A nanobody against 6-phosphogluconolactonase from Rhodobacterales

The site addressed here mixes exposed apolar side chains with acids, bases and amides. A binder must cover the apolar surface without stripping water from polar groups for which it offers no partner. The target is 6-phosphogluconolactonase from Rhodobacterales, and the binder is a 120-residue nanobody. All structures and outcomes are computed, so they predict binding and do not measure it.

Target sequence: MTKLIKFSSVDILMKTLSSHVSNDLREALKINKMVSLSVPGGTTPSPFFDCLCNEDLEWQRVNILLSDERYLPENNIRSNTGLILKHLIQKKASPAKVVSFYDKNLSEEEFVNLNEPQMSALLPINVSVLGMGEDMHTASLFPDSDELTDALESDKTLHVVRPKSQPEARISLSGKALSSAKKTYVLILGEDKLNAYKMACSENSAKKAPIRVVFGSNTQVFWANKV

Starting nanobody: EVQLAESGGGLVEPGGSLRLSCAASGRIDEDYILGWGRQAPGKQRELVATIIYDGKAGYVDSVKGRFTISRDNAKNTVYLQMNSLKPEDTAVYYCNARPLRLFVGDDGSWGQGTQVTVSS

Predicted complex (target, then binder):
């Protein structure tokens, strides 16, 4: 059963999430040579990244993936890779290995086909941190995309997704890749996201509420009001 | 720095087979993706197959089922077995080594290339 944990402030939420994620990674390192952490983009996780990068951990043994990426170079303002370089790959976490979700010489489809072996080798993800949209999407698993059913049900790790409501093509982890994670945290802020989460709980379909693909006992939802 | 030397190119009839080899020197470990690309006249070089340290491989659709990439980690060698060759496979084939790092070079290291010609 997926647990909702409400925090009194964003600051407390982000510090607590940082502690939980670093502890889970530390435990996984006891039995694995390398561990994998998946993180989302967007402005919501930046304070979490600022906290996490200071955690004491053997970061050279951590592979960092995105849950999804806009297929754009790292120096573009909309790049999720650029965001994690700025906020997460800092301080103690600077030795972490970051998996690229973009190659200037490859089309989106070429990228996912050629990089499937590297990406599948990082599964199962040890710790996954996700956002959720007001449309109940996670990663780039958008309800309004033609690729959604294949991305939710496929055995492939990566999918190209072109949601109707978004300007760029996206590279996304598949529903199975996300659901296989050992531990999952869903980070959401504000009343609109809490209401969307409640709708996802009442919905019986991952096609209507893609966040449901990660629902289960290994998933915790961290929520605070924005103020 | 990785240095790459290809061999095994040649002239072959449609439907035929060739096996390309690439000897890698320098530090090749678990952090490297090895691959093969090709460049037909007047076109950009394209990666066609990749392989990671544990032997898992990726292919573009145009060669999937016909080409097989493999690596021998003990010999620092990567191979491309090309079966059911078609005239459109005619190109210079290049070996590639790319480190797994976000900021490592866009293109990695490439060999000098070996010509494959499929005459119709």

Numbering runs sequentially along each chain and follows no antibody scheme. Initially, the nanobody lies against a helical stretch of the target. Binder Thr50 and Val60 cover target Leu114, binder Ile52 and Lys56 meet target Pro117, and binder Ile33 and Leu100 meet target Gln118. Every substitution is made in the binder, and each variant is compared with the template, the best design up to that point.

(1) I52T replaces a CDR2 isoleucine that rests on target Pro117. The modelled interaction gets weaker, and the template stands. The variant cannot be placed reliably on the target. Threonine keeps the branched shape but is smaller and carries a hydroxyl, which probably makes it a poor cover for an apolar proline ring.

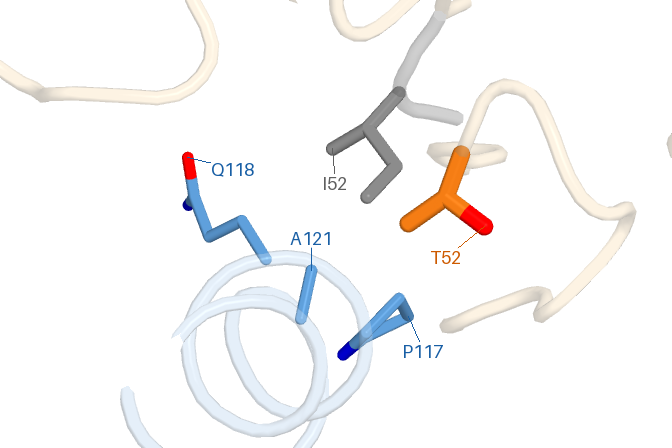
I52T beside target Pro117, Gln118 and Ala121, with the old side chain in gray, the new one in orange and target residues in blue. Only one of the repeated predictions is pictured each time, with dashes for its possible hydrogen bonds; the text goes by what most predictions agree on, which may be fewer bonds.

(2) Y59V removes a CDR2 tyrosine that only grazes target Asn113 and Leu114. This variant underperforms in silico and is dropped. Its position on the target is uncertain, and such faint original contacts do not explain the loss. The ring may help support the nanobody's own structure.

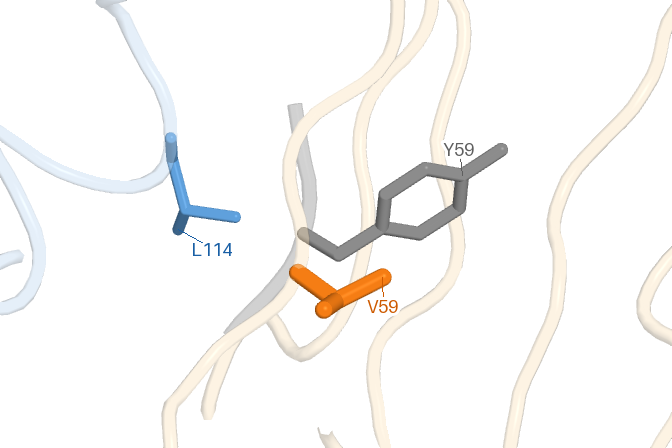
Y59V near target Leu114.

(3) I33V shortens a CDR1 side chain that lies against target Gln118. The substitution is predicted to stabilize the complex and enters the template. Valine keeps the contact, and binder Leu102 now also reaches that glutamine. Removing one carbon may let the neighboring loops settle more closely around it.

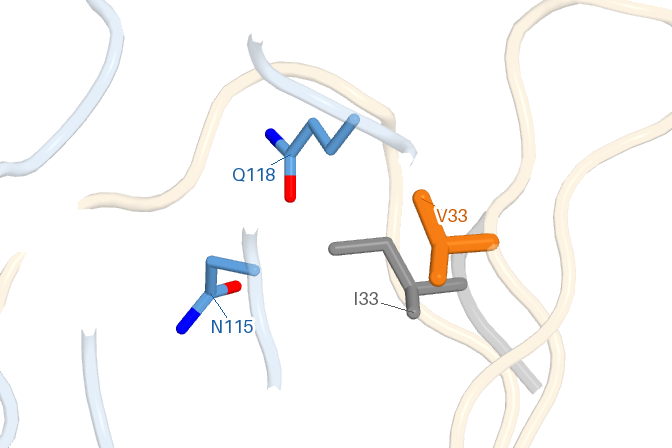
I33V with target Asn115 and Gln118.

(4) R101W exchanges a CDR3 arginine that leans on target Lys97. The calculation favors this variant, which becomes the template. Tryptophan spreads across target Ser36, Asn63, Leu65, Val99 and Leu122. Binder Arg98 gains a hydrogen bond to target Gln118 and binder Leu100 reaches target Leu122, while binder Asp61 loses its hydrogen bond to target Asn113. A broad ring plausibly suits this partly apolar surface better than a positive charge beside a lysine.

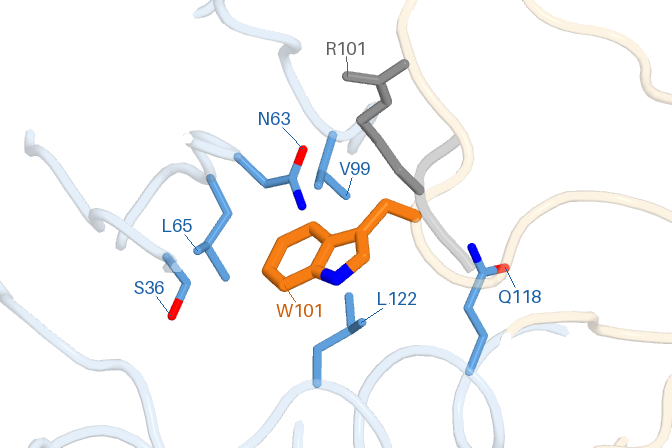
R101W, with the old binder laid onto the new pose, among target Ser36, Asn63, Leu65, Val99, Gln118 and Leu122.

(5) T50D and L100F are introduced together. Thr50 in CDR2 touches target Leu114 and hydrogen-bonds to its backbone. Leu100 in CDR3 contacts target Gln118, Ala121 and Leu122, with a backbone hydrogen bond to the glutamine. The pair is predicted to diminish binding sharply and is discarded. No dependable arrangement of the complex emerges. A carboxylate against leucine and a bulky ring against the helix could each be costly, but their effects cannot be separated.

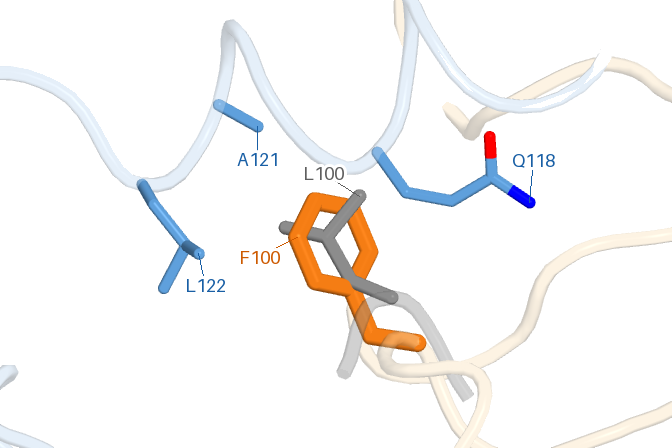
L100F beside target Gln118, Ala121 and Leu122.

(6) R98K and V104L both alter CDR3. Binder Arg98 hydrogen-bonds to target Gln118, while binder Val104 touches target Val98 and Ser100 and makes a backbone-to-backbone hydrogen bond with that valine. The modelled interaction gets stronger, and both substitutions are kept. Lysine merely brushes the glutamine, whereas leucine preserves the old contacts and extends to target Leu85. Binder Trp101 trades target Ser36, Leu65 and Val99 for Met34. Leucine's longer apolar reach may contribute, although neither substitution is tested alone.

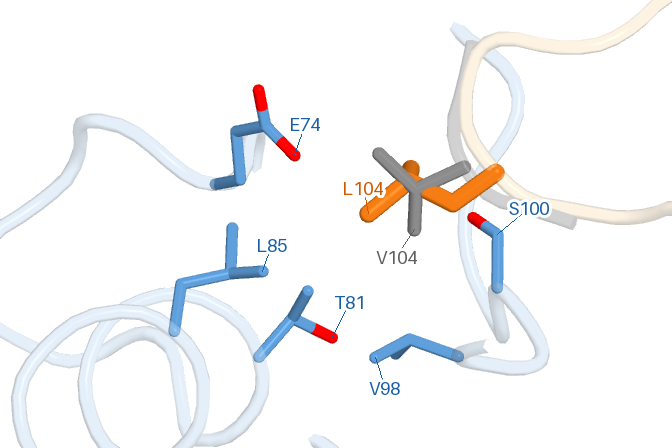
V104L among target Glu74, Thr81, Leu85, Val98 and Ser100.

(7) G58P replaces a CDR2 glycine that sits at the edge of contact with target Asn113, Leu114 and Pro117. It is strongly disfavored by the calculation and is not retained. Proline presses on Leu114 and Pro117, and binder Leu104 reaches target Thr81. However, binder Thr50, Leu100 and Trp101 lose their packing on target Leu114, Ala121 and Met34, respectively. The rigid ring may distort the backbone or wedge the partners out of alignment.

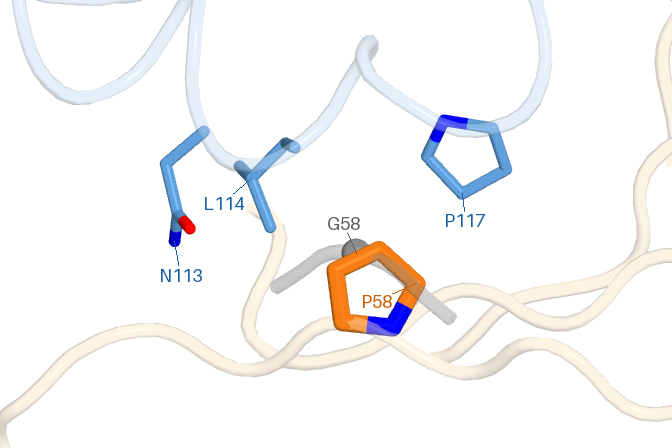
G58P facing target Asn113, Leu114 and Pro117.

(8) D31K reverses the charge of a CDR1 residue that forms a salt bridge with target Lys33. The substitution is predicted to destabilize the complex, leaving the template unchanged. The new lysine finds no lasting partner. CDR3 contacts also rearrange, with binder Leu102 gaining a backbone hydrogen bond to target Ser100 and binder Leu100 losing its bond to target Gln118. Repulsion between the two lysines is a plausible cause.

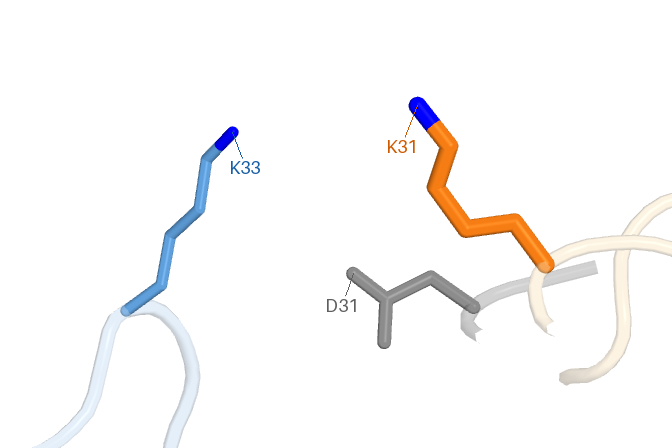
D31K near target Lys33.

(9) D106S removes a CDR3 charge that has no consistent contact with the target. Predicted binding is essentially unchanged, and Asp106 stays. Serine is equally unengaged, as expected for a position outside the interface.

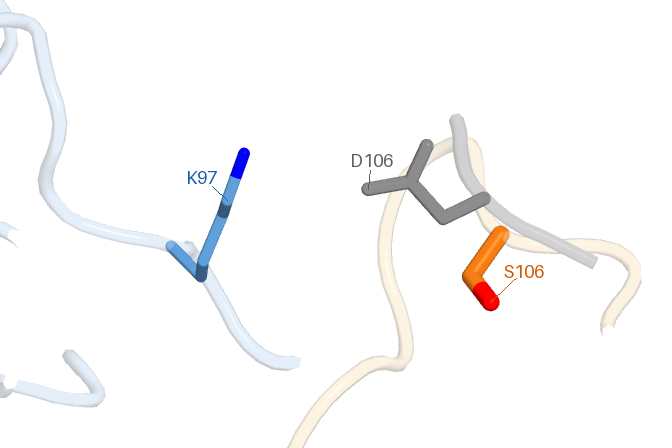
D106S with target Lys97.

(10) K56I replaces a CDR2 lysine that lies across target Pro117 and hydrogen-bonds to target Ser120. The variant underperforms in silico and is set aside. Isoleucine still touches the proline but cannot bond to the serine, and binder Leu104 loses its backbone bond to target Val98. Apolar contact alone appears insufficient here.

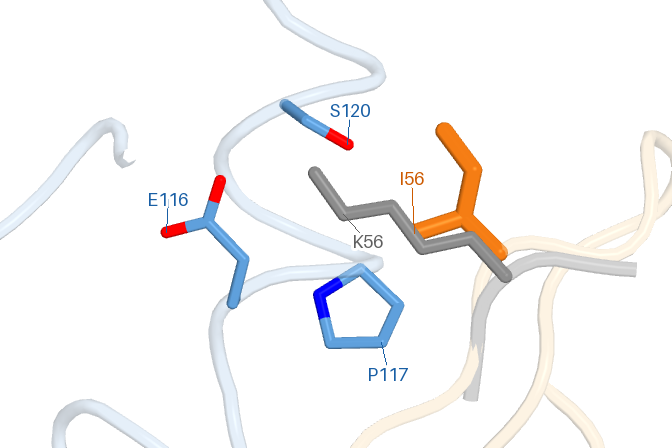
K56I beside target Glu116, Pro117 and Ser120.

(11) K56R changes the same lysine, again starting from its contacts with target Pro117 and Ser120. The calculation shows no clear preference, so lysine remains. Arginine preserves both the packing and the hydrogen bond, while binder Trp101 shifts from target Met34 to Ser36 and Val99. Position 56 seems to call for a long side chain ending in a hydrogen-bond donor, which both residues supply.

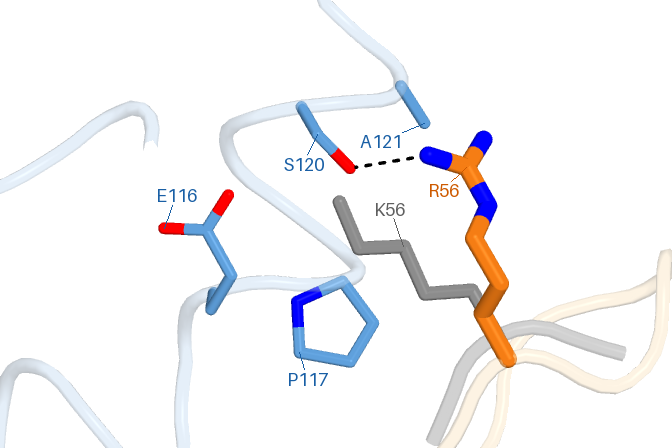
K56R beside target Glu116, Pro117, Ser120 and Ala121.

(12) L100I and L102S are combined in CDR3. Binder Leu100 contacts target Gln118 and Ala121 and bonds to the glutamine through its backbone, while binder Leu102 now only skims that glutamine. The pair is predicted to boost binding and joins the template. Isoleucine keeps the backbone bond and covers target Ala121 and Leu122. Serine lightly touches target Val98, Val99 and Gln118, and binder Lys56 adds packing on target Ser120. A better fit at position 100 and removal of a little-used hydrophobe at 102 could both contribute.

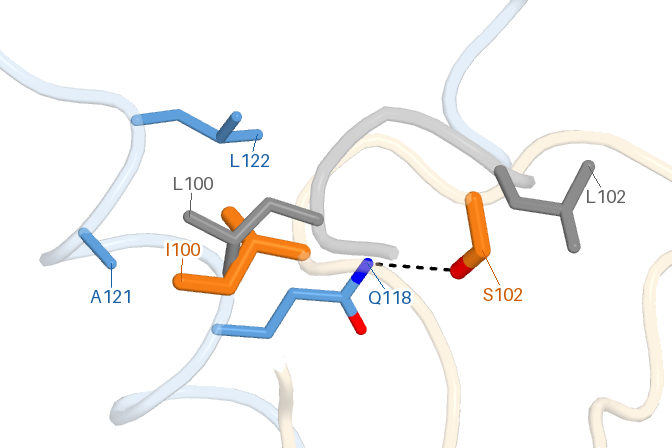
L100I and L102S near target Gln118, Ala121 and Leu122.

(13) D31Q neutralizes the aspartate paired with target Lys33. The modelled interaction holds about level, and the template keeps aspartate. Glutamine scarcely reaches the lysine. Binder Phe103 gains contact with target Met119, while binder Lys56 and Ile100 lose packing on target Ser120 and Leu122, respectively. The salt bridge thus looks dispensable, suggesting that D31K suffers more from the added positive charge than from the missing acid.

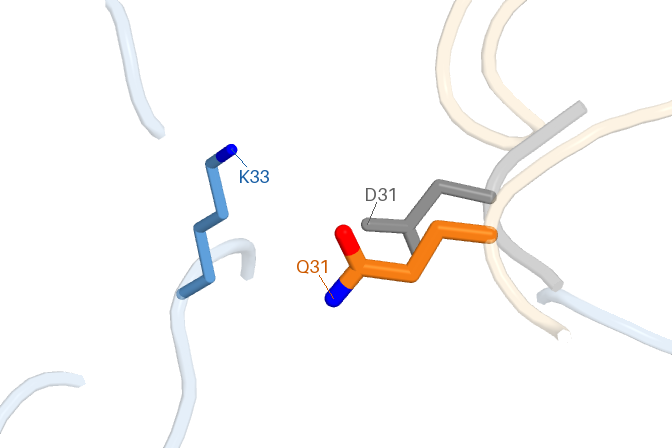
D31Q near target Lys33.

(14) P99L replaces a CDR3 proline that makes only marginal contact with target Gln118. The variant outperforms the template in silico and takes its place. Leucine is just as marginal, so the contacts do not account for the gain. Releasing proline's backbone constraint may help the loop adopt its bound shape.

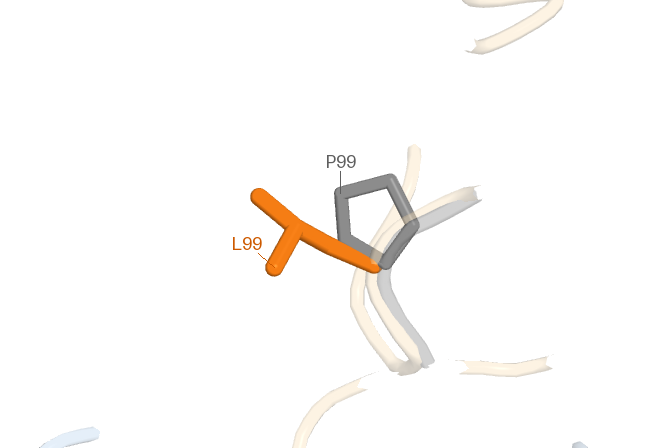
P99L, with no target residue close enough to be drawn.

(15) K56R is paired with I100N. Binder Lys56 touches target Pro117 and Ser120 and hydrogen-bonds to the serine. Binder Ile100 covers target Ala121 and Leu122, with its backbone bonded to target Gln118. This combination is disfavored by the calculation, and neither substitution is kept. Arginine retains the serine bond, but asparagine loses the apolar contacts and the backbone bond, and the salt bridge from binder Asp31 disappears. Since K56R alone is neutral on an earlier template, the polar residue at position 100 is the likelier cause.

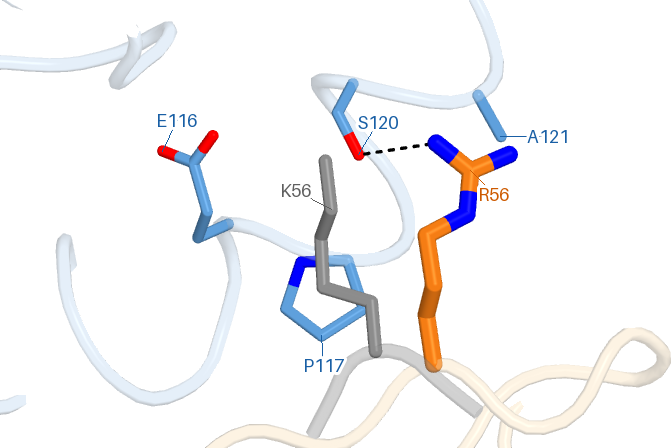
K56R with target Glu116, Pro117, Ser120 and Ala121.

(16) I52E puts an acid in place of the isoleucine that now covers target Pro117 and Ala121. It is predicted to destabilize the complex severely and is rejected. The calculation yields no trustworthy binding geometry. Burying a charge against proline and alanine is probably costly, and the result agrees with I52T in suggesting that this position should stay apolar.

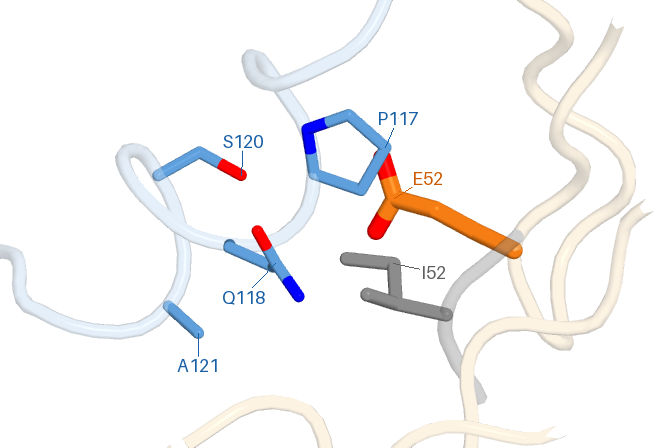
I52E facing target Pro117, Gln118, Ser120 and Ala121.

(17) Y59L accompanies I100V. Binder Tyr59 brushes target Asn113 and Leu114, and binder Ile100 rests on target Ala121 and Leu122 while bonding to Gln118. The modelled interaction gets weaker, so the template is retained. Leucine remains peripheral, and valine keeps the backbone bond and the Ala121 contact but falls short of Leu122. That shorter reach may matter, but Y59V also underperforms, so loss of the tyrosine could be responsible too.

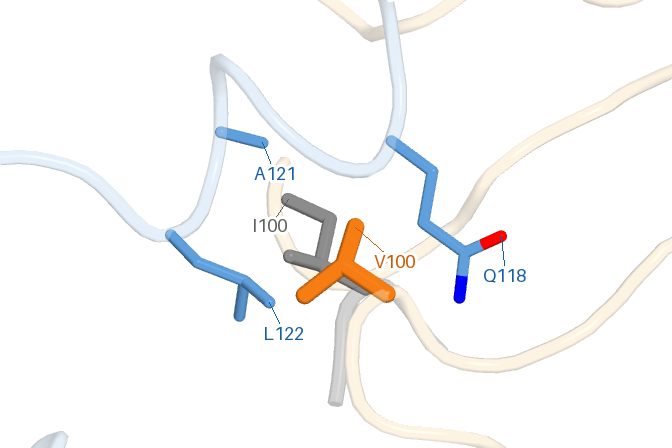
I100V beside target Gln118, Ala121 and Leu122.

The best design is variant 14, which carries I33V, R98K, P99L, L100I, R101W, L102S and V104L. It far outperforms the starting nanobody in silico, and its interface is predicted with confidence.

Final nanobody: EVQLAESGGGLVEPGGSLRLSCAASGRIDEDYVLGWGRQAPGKQRELVATIIYDGKAGYVDSVKGRFTISRDNAKNTVYLQMNSLKPEDTAVYYCNAKLIWSFLGDDGSWGQGTQVTVSS

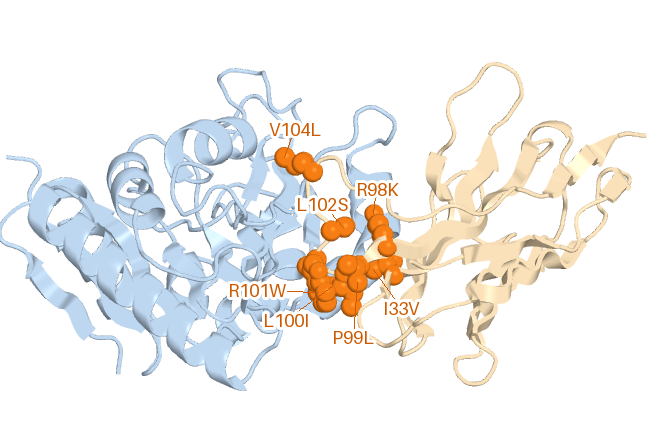
The whole final complex, with the target in pale blue, the binder in pale orange and side chains that differ from the start as orange spheres.

Along the target's helical face, the predictions favor close, mostly apolar coverage. Binder Thr50 and Val60 cover target Leu114, with the threonine also bonding to its backbone. Position 52 prefers isoleucine over polar residues against target Pro117 and Ala121, and position 33 prefers compact valine against target Gln118. Position 56 accepts lysine or arginine, either of which spans Pro117 and bonds to target Ser120. At position 100, the favored designs carry an aliphatic residue that reaches target Ala121 and Leu122 while its backbone bonds to Gln118.

On the adjoining strand and loops, the predictions favor a broad aromatic at binder position 101, where tryptophan meets target Lys33, Met34, Asn63 and Lys97. Binder Leu104, adopted together with Lys98, contacts target Leu85, Val98 and Ser100 and pairs backbones with the valine. Away from close contact, leucine is preferred to proline at binder position 99, and tyrosine is best left at 59. The calculations argue against a polar or charged residue at binder position 52, proline at 58, a purely apolar side chain at 56, positive charge at 31 and, less certainly, a polar side chain at 100.